The starting design was a 63-residue helical minibinder set against the loops of a pentapeptide repeat-containing protein from Xanthomonas.

Target sequence: MGEQVIRIQCQDGNVLELPVDVLAKADFTGGNFHRAVFTQENLEESDFSDADLRGSLLDGANLRRGVLKGARLMNALLVNAVMEGCDLRNSSLVGAVLDGADLRNSDLSDADIAFSSLKKADVRGAKFLCKRIESADLQGLVFDEATIFPDGWVPGRGMLE

Starting design: MNKKKEEYTIEELQEILGPVVEKIDNMSGEELIAFQSSPEMGELRQMGFKTSIEVKDYFHQIQ

Modelled complex:
């Protein structure tokens, strides 16, 4: 199969025409995906470094081992997204919903999670070194002894279930 | 807006919440934080929403 265009819907009715044969392992660095619909798409190992993903829908998407370094994910929906092994360093997740997301072994160092929700998200083995963790909803967060939390922050209250 | 969200039809909720979701999807991180204490969010709380997260999530569910 030669070069193809994959069309991705946006919530405002616009269509993104992406010059790729598949979405996995794609170079989307710096791209504009504002309010794009990636629900349940296979984005495994794709590079969204510094991309604009504000308000995007990523529920159930496969982002395993993806790179989202510096990505703008404000107000994005990532419910039940597969994000194992993701690089989320320096990303903005302000107001994002990651309920039930698989974040095992991911790197959230310096990610901003103010007013985000990570209910029942799985952060076993993750570098959960987030900024503004106090305003995030972490009820039922799954973690283990390999999970690294910010200095001076104690896992506990609001995380049981 | 004196009714709870459960008292609206789906079509009414789409009309009320759609513009709100579009607005918050365009915000910077700092603007979104400020929005949580805004009068507009206060009105949404009277409808039964706790945060803009809940507004966005609910709107998505009723599509």
């Amino acid at each position: 199969m030669g070069e193809q265009v994959i069309r991705i819907q946006c919530q405002d009715g616009n269509v993104l025409e992406l010059p790729v044969d598949v979405l996995a392992k794609a170079d989307f660095t710096g791209g504009n995906f504002h309010r794009a619909v990636f629900t349940q798409e296979n984005l495994e190992e794709s590079d969204f470094s510094d991309a604009d993903l504000r308000g995007s829908l990523l529920d159930g998407a496969n982002l395993r081992r993806g790179v989202l370094k510096g990505a703008r994910l404000m107000n994005a929906l990532l419910v039940n997204a597969v994000m194992e092994g993701c690089d989320l360093r320096n990303s903005s997740l302000v107001g994002a919903v990651l309920d039930g997301a698989d974040l095992r072994n991911s790197d959230l160092s310096d990610a901003d999670i103010a007013f985000s929700s990570l209910k029942k998200a799985d952060v076993r083995g993750a570098k959960f070194l987030c900024k503004r963790i106090e305003s995030a909803d972490l009820q039922g967060l799954v973690f283990d002894e390999a999970t690294i939390f910010p200095d001076g922050w104690v896992p506990g209250r609001g995380m049981l279930e | 807006m004196n009714k709870k969200k459960e008292e609206y039809t789906i079509e009414e909720l789409q009309e009320i919440l759609g513009p709100v979701v579009e607005k918050i999807d365009n915000m910077s991180g700092e603007e979104l934080i400020a929005f949580q204490s805004s009068p507009e969010m206060g009105e949404l709380r009277q409808m039964g929403f706790k945060t803009s997260i809940e507004v966005k999530d609910y709107f998505h569910q009723i599509q």

The structures and binding effects described here were computed, and none was measured. Three of the binder's helices met the target. Helix 1 lay against His34, Arg35, Arg54, Gly55 and Asn75, with the binder's Asp25 making a salt bridge and hydrogen bonds there. Helix 2 covered a hydrophobic patch formed by the target's Val94, Ala114 and Phe115, and helix 4 ran across Leu57, Leu77 and Val97. Each trial made one replacement in the template, the best design up to that point, and was compared with it.

## Trial 1: Gln36 to Asn

The binder's Gln36, in helix 2, rested against the target's Phe115 and was shortened to Asn. Predicted binding was weaker, and the template was kept. The variant could not be placed reliably on the target. Asn retains the amide but has one methylene fewer, so it may have fallen short of the aromatic ring.

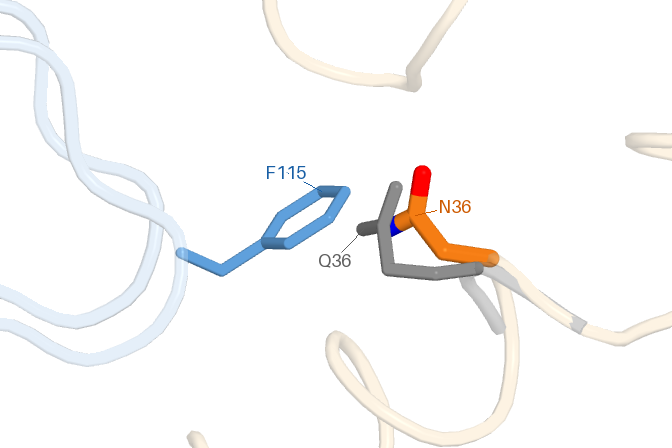
Gln36 to Asn beside the target's Phe115, with the old side chain in gray, the new one in orange and target residues in blue. Only one of the repeated predictions is pictured each time, with dashes for its possible hydrogen bonds; a bond that most other predictions lack is treated as absent in the text.

## Trial 2: His60 to Leu

His60 in helix 4 lay against the target's Leu57 and Leu77 and hydrogen-bonded to its Asp59. With Leu in its place, predicted binding was essentially unchanged, and His stayed. The new side chain only grazed the target's Gln11, Leu57 and Leu77. Since the hydrogen bond was lost at no evident cost, it probably contributed little.

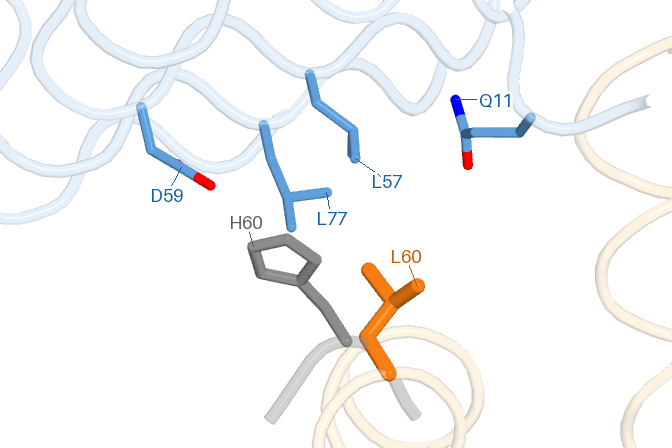
His60 to Leu, with the target's Gln11, Leu57, Asp59 and Leu77.

## Trial 3: Gln36 to Met

The binder's Gln36, the neighbor of the target's Phe115, was next replaced by Met. This variant came out behind in the prediction and was set aside. Met still packed against the ring, so the contacts did not explain the loss. A polar tip may suit this position better than a wholly nonpolar chain.

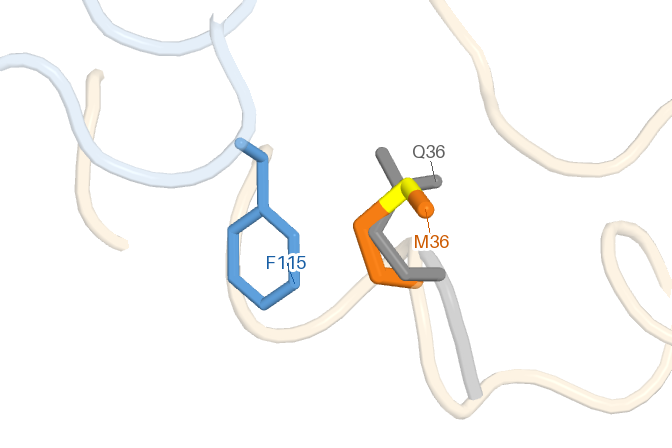
Gln36 to Met, with the target's Phe115.

## Trial 4: Lys56 to Tyr

Lys56 reached from helix 4 across the target's Leu77 and hydrogen-bonded to the backbone of its Gly55. Replacing it with Tyr was expected to reduce affinity greatly, so Lys remained. No dependable binding arrangement emerged. A bulky, rigid ring probably could not follow the path by which the flexible Lys reached the backbone.

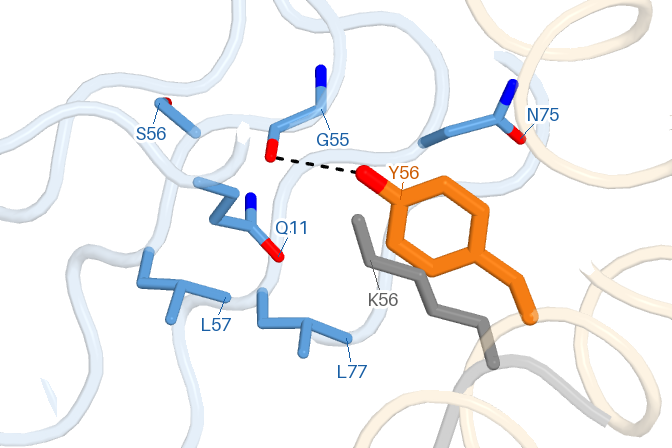
Lys56 to Tyr, with the target's Gln11, Gly55, Ser56, Leu57, Asn75 and Leu77.

## Trial 5: Glu22 to Ala

Glu22 in helix 1, which leaned on the target's Arg35, was trimmed to Ala. The two designs came out level in the prediction, and the template stood. Ala made only faint contact with the arginine. The binder's Asp25 supplied the salt bridge to Arg35, which may have left a second acidic residue with little to add.

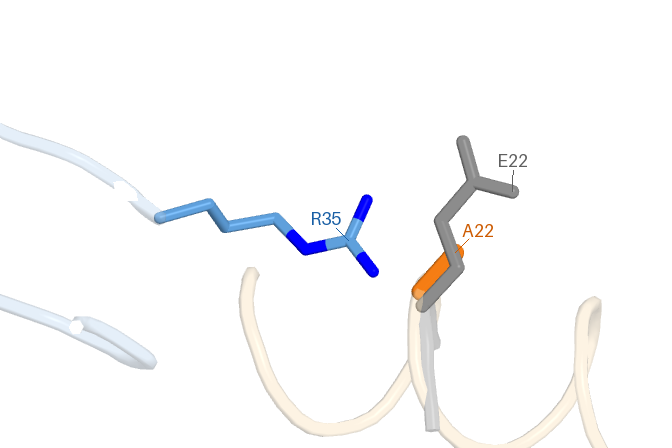
Glu22 to Ala, with the target's Arg35.

## Trial 6: Lys56 to Ala

The binder's Lys56 was replaced by Ala, removing the chain that touched the target's Leu77 and bonded to the Gly55 backbone. Predicted binding was much weaker, and the replacement was dropped. The binder's position became uncertain, as it had with Tyr. Because a small residue also fared badly, bulk alone could not account for both results, and the missing backbone hydrogen bond was a likely common cause.

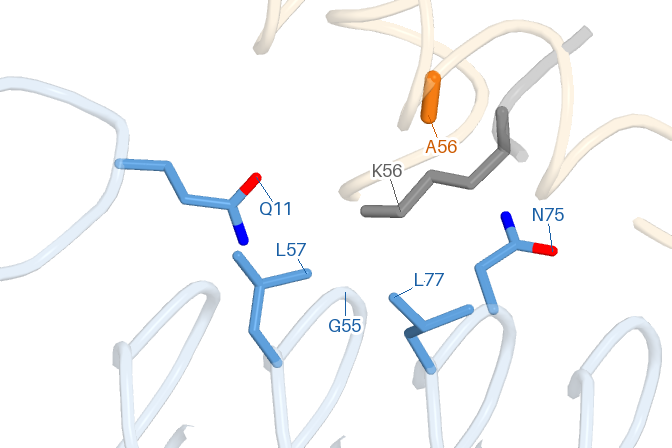
Lys56 to Ala, with the target's Gln11, Gly55, Leu57, Asn75 and Leu77.

## Trial 7: Leu32 to Glu

Leu32 in helix 2 sat against the target's Val94 and was changed to Glu. The variant fell far behind in the prediction, leaving the template as it was. No trustworthy model of the complex was obtained. Burying a carboxylate against valine strips away its water without offering a polar partner, which probably disfavored this arrangement.

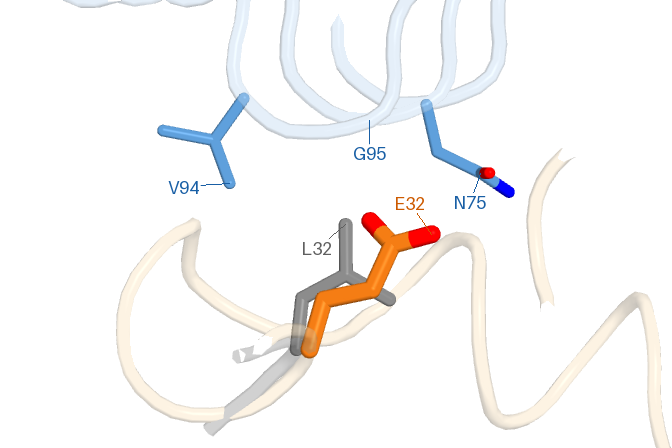
Leu32 to Glu, with the variant laid onto the template's pose beside the target's Asn75, Val94 and Gly95.

## Trial 8: Glu30 to Asp

Glu30 in helix 2 formed a salt bridge with the target's Arg132. Shortening it to Asp left predicted binding about the same, and Glu was retained. Asp kept the charge but scarcely reached the arginine. Salt bridges must compete with water, and a close pairing here seemed to be worth little.

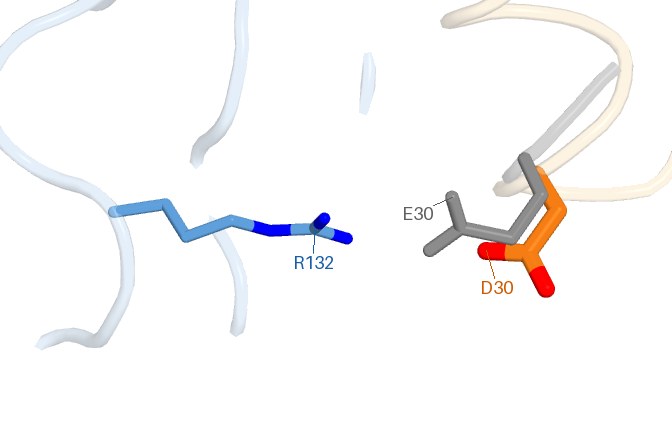
Glu30 to Asp, with the target's Arg132.

## Trial 9: Asn26 to Leu

Asn26 in helix 1, whose backbone hydrogen-bonded to the target's Arg54, was replaced by Leu. Predicted binding was reduced, so Asn stayed. The variant's placement was too uncertain to interpret. Leu has the same backbone groups, so the old contact did not explain the result, although a greasy side chain may have been ill suited to the polar surroundings of the target's His34 and Arg54.

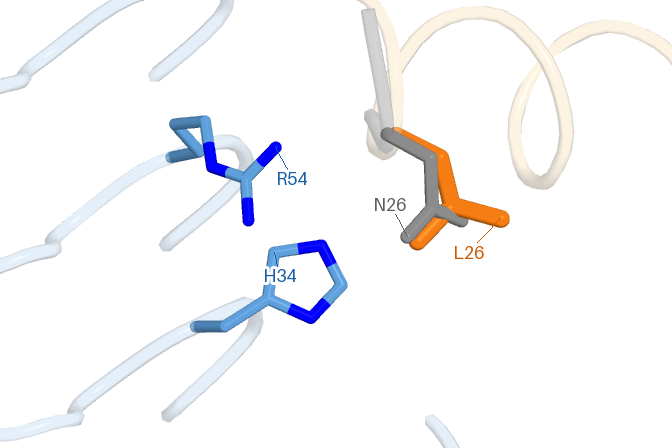
Asn26 to Leu, with the target's His34 and Arg54.

## Trial 10: Ile24 to Leu

Ile24 in helix 1 packed against the target's Asn75 and was exchanged for its isomer, Leu. The variant came out ahead in the prediction and became the template. Leu itself only brushed Asn75, but the binder's Leu32 gained contact with the target's Met74. The benefit may therefore have been indirect, with the different branching letting helix 2 settle more closely.

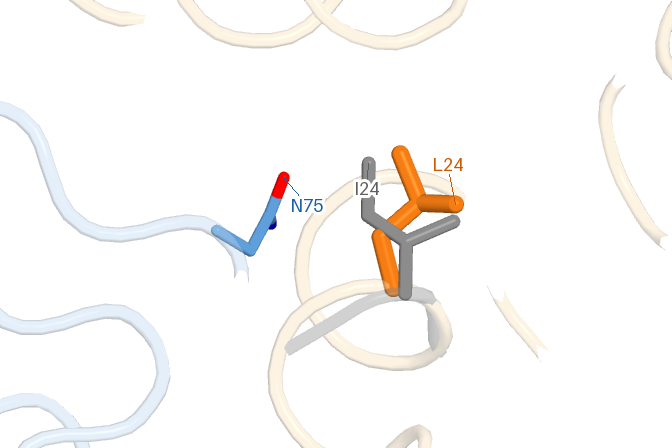
Ile24 to Leu, with the target's Asn75.

## Trial 11: Gly29 to Leu

Gly29 in helix 2, in light contact with the target's Met74 and Val94, was replaced by Leu. This was expected to lower affinity sharply, and Gly was kept. The binder no longer took up a well-defined position. The helix probably passed too close to the target here to leave room for a large side chain, even a hydrophobic one.

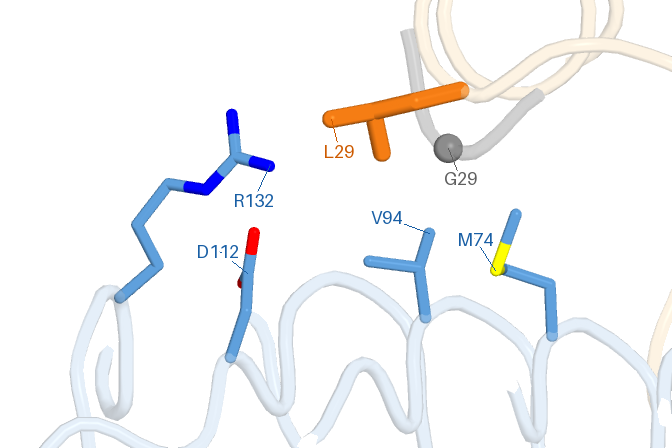
Gly29 to Leu, with the target's Met74, Val94, Asp112 and Arg132.

## Trial 12: His60 to Asn

In the current template, the binder's His60 touched the target's Leu57 and Leu77. Changing it to Asn made no appreciable difference to predicted binding, and the template was unaltered. Asn kept only the Leu77 contact. With both a nonpolar and a small polar replacement tolerated, this position appeared to be undemanding.

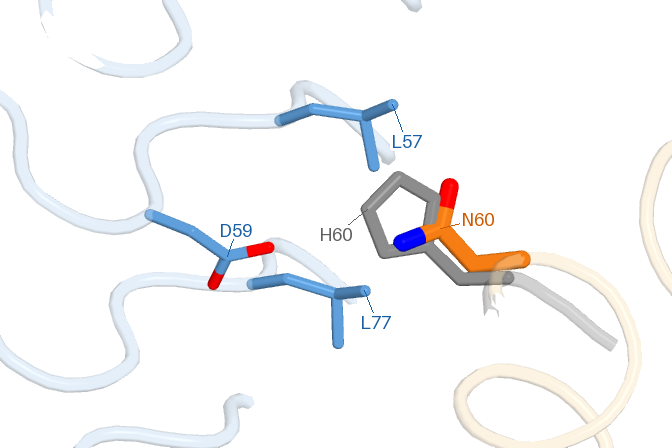
His60 to Asn, with the target's Leu57, Asp59 and Leu77.

## Trial 13: Lys56 to Arg

The binder's Lys56 now hydrogen-bonded to the target backbone at both Gly55 and Asn75, while still lying on Leu77. It was replaced by Arg. Predicted binding was weaker, and Lys again remained.

Arg bonded to the backbone at Asn75 and Gly95 and packed against Asn75 and Leu77. Elsewhere, the backbone of the binder's Leu24 gained a hydrogen bond to the target's Asn75, but Ile33 lost contact with the target's Val94. Positive charge was thus not sufficient, and the larger guanidinium group may have nudged helix 2 away from its hydrophobic patch.

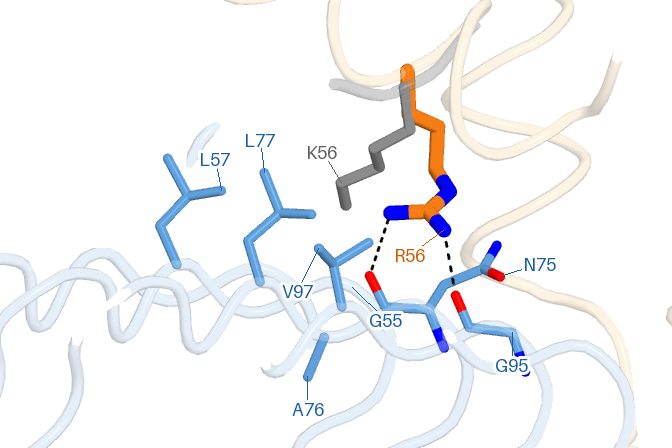
Lys56 to Arg, with the target's Gly55, Leu57, Asn75, Ala76, Leu77, Gly95 and Val97.

## Trial 14: Ser52 to Thr

Ser52 in helix 4, which had no persistent contact with the target, was changed to Thr. Predicted binding was improved, and the replacement was carried forward. Thr made no lasting contact either, but the binder's Ile33 gained the target's Arg132 as a neighbor, while Ile53 drew away from the target's Gly95. These shifts did not clearly explain the gain. The added methyl group may have adjusted the seating of helix 4.

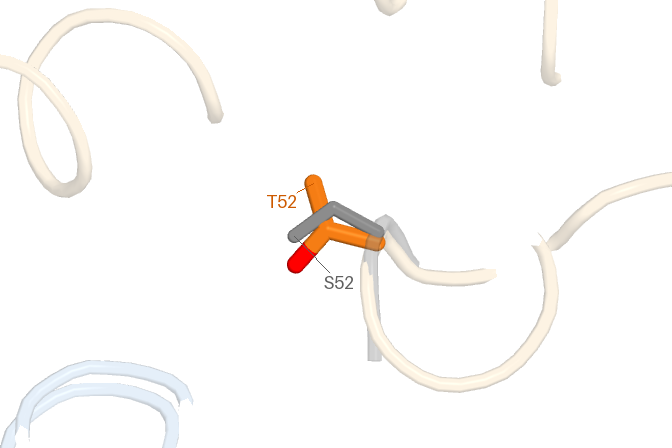
Ser52 to Thr, with no target residue close enough to be drawn.

## Trial 15: Asp57 to Leu

The binder's Asp57, in helix 4, only skimmed the target's Leu77 and was replaced by Leu. This was expected to enhance affinity greatly, and the variant became the template. The new Leu packed against the target's Val97. The binder's Ile53 regained contact with the target's Gly95, and Ile33 lost its contact with Arg132.

The likely reason was a better chemical match. Asp had held a charge over a hydrophobic surface, not far from the target's acidic Asp99, whereas Leu could shield that surface from water.

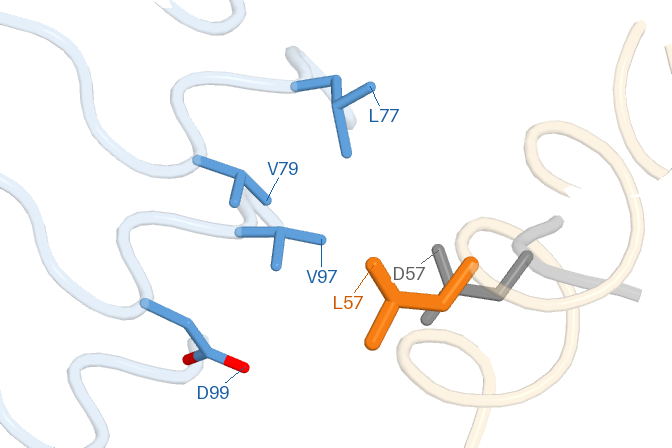
Asp57 to Leu, with the target's Leu77, Val79, Val97 and Asp99.

## Trial 16: Ile53 to Ala

Ile53 in helix 4 lay against the target's Gly95, Val97, Ser116 and Ser117. When it was cut back to Ala, predicted binding was stronger, and the template took on this replacement too. Ala made only light contact with the target's Gly95, Ala96, Val97, Phe115 and Ser117.

However, the binder's Lys56 now packed against the target's Asn75, and Ile33 returned to the target's Arg132. Ile may have been propping the helix away from the surface. The gain came even though the binder's Glu54 moved near the like-charged Asp137 of the target.

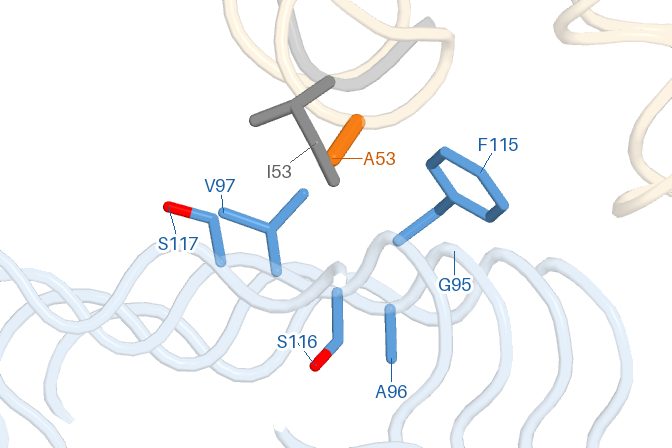
Ile53 to Ala, with the target's Gly95, Ala96, Val97, Phe115, Ser116 and Ser117.

## Trial 17: Gln36 to His

The binder's Gln36, still resting on the target's Phe115, was replaced by His. Neither design came out clearly ahead in the prediction, so Gln stayed. His preserved the contact with the ring. Taken with the earlier results for Asn and Met, this suggested a preference for both polarity and sufficient reach, though His was tested in a later template.

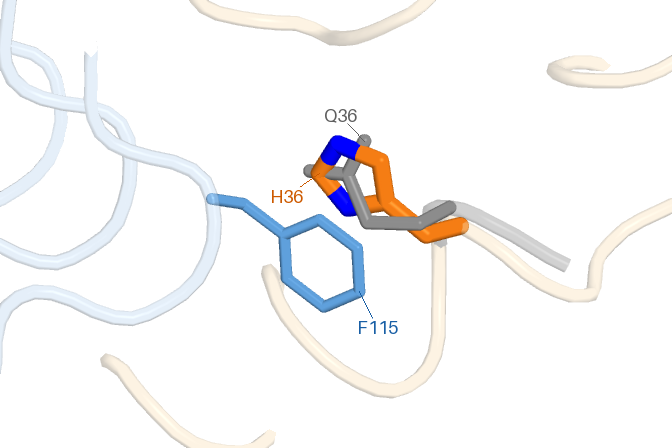
Gln36 to His, with the target's Phe115.

## Trial 18: Lys56 to Gln

The binder's Lys56 bonded to the target backbone at Gly55 and Asn75 and packed against Asn75, Leu77 and Val97. With Gln substituted, predicted binding was virtually unchanged, and Lys was retained. Gln hydrogen-bonded to both the backbone and side chain of Asn75 and touched Val97. The binder's His60 gained contact with the target's Leu57 but lost a hydrogen bond to Asp59. In this template, a slender hydrogen-bond donor seemed to suffice without a positive charge.

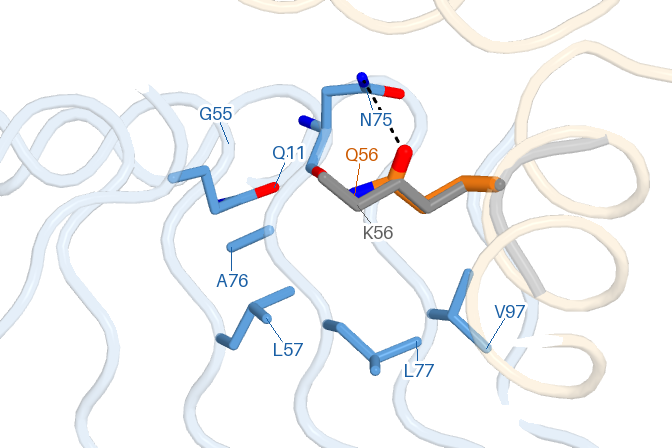
Lys56 to Gln, with the target's Gln11, Gly55, Leu57, Asn75, Ala76, Leu77 and Val97.

## The final design

The best design was the template from trial 16, which combined Ile24 to Leu, Ser52 to Thr, Ile53 to Ala and Asp57 to Leu. Its predicted binding was far stronger than that of the starting design, and its interface was modelled with confidence.

Final design: MNKKKEEYTIEELQEILGPVVEKLDNMSGEELIAFQSSPEMGELRQMGFKTTAEVKLYFHQIQ

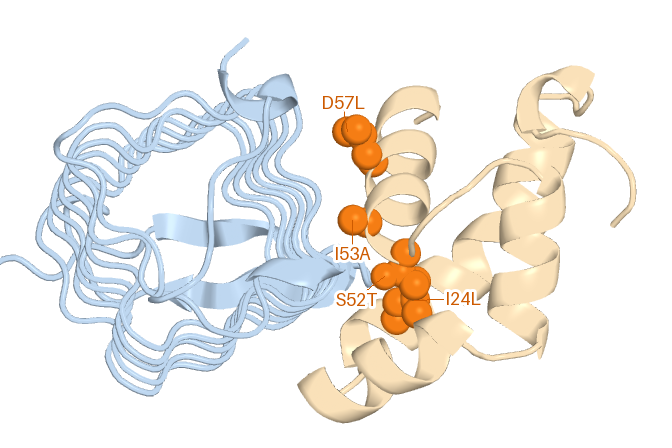
The whole final complex, with the target in pale blue, the binder in pale orange and the side chains that differ from the start as orange spheres.

## What the target wanted from a binder

The predictions favored hydrophobic cover for the target's nonpolar loop residues, with the binder's Leu32 on Met74 and Val94, its Leu57 on Val97, and its unvaried Ile33 on Val94, Ala114 and Phe115. Small residues, Gly29 and Ala53, were preferred where the helices appeared to pass close to the surface. The binder's Leu24 and Thr52 seemed to help indirectly.

Among the binder's polar positions, 56 called for a slender donor, Lys or Gln, able to reach the target backbone around Asn75. Position 36 suited Gln or His against the target's Phe115, and Asn was preferred to Leu at 26. Asp25 kept its bonds to the target's Arg35 and Asn75 but was never tested, while positions 22, 30 and 60 tolerated the replacements tried.

The predictions argued against acidic side chains at binder positions 32 and 57, bulk at 29 and 53, Asn or Met at 36, and Ala, Tyr or Arg at 56.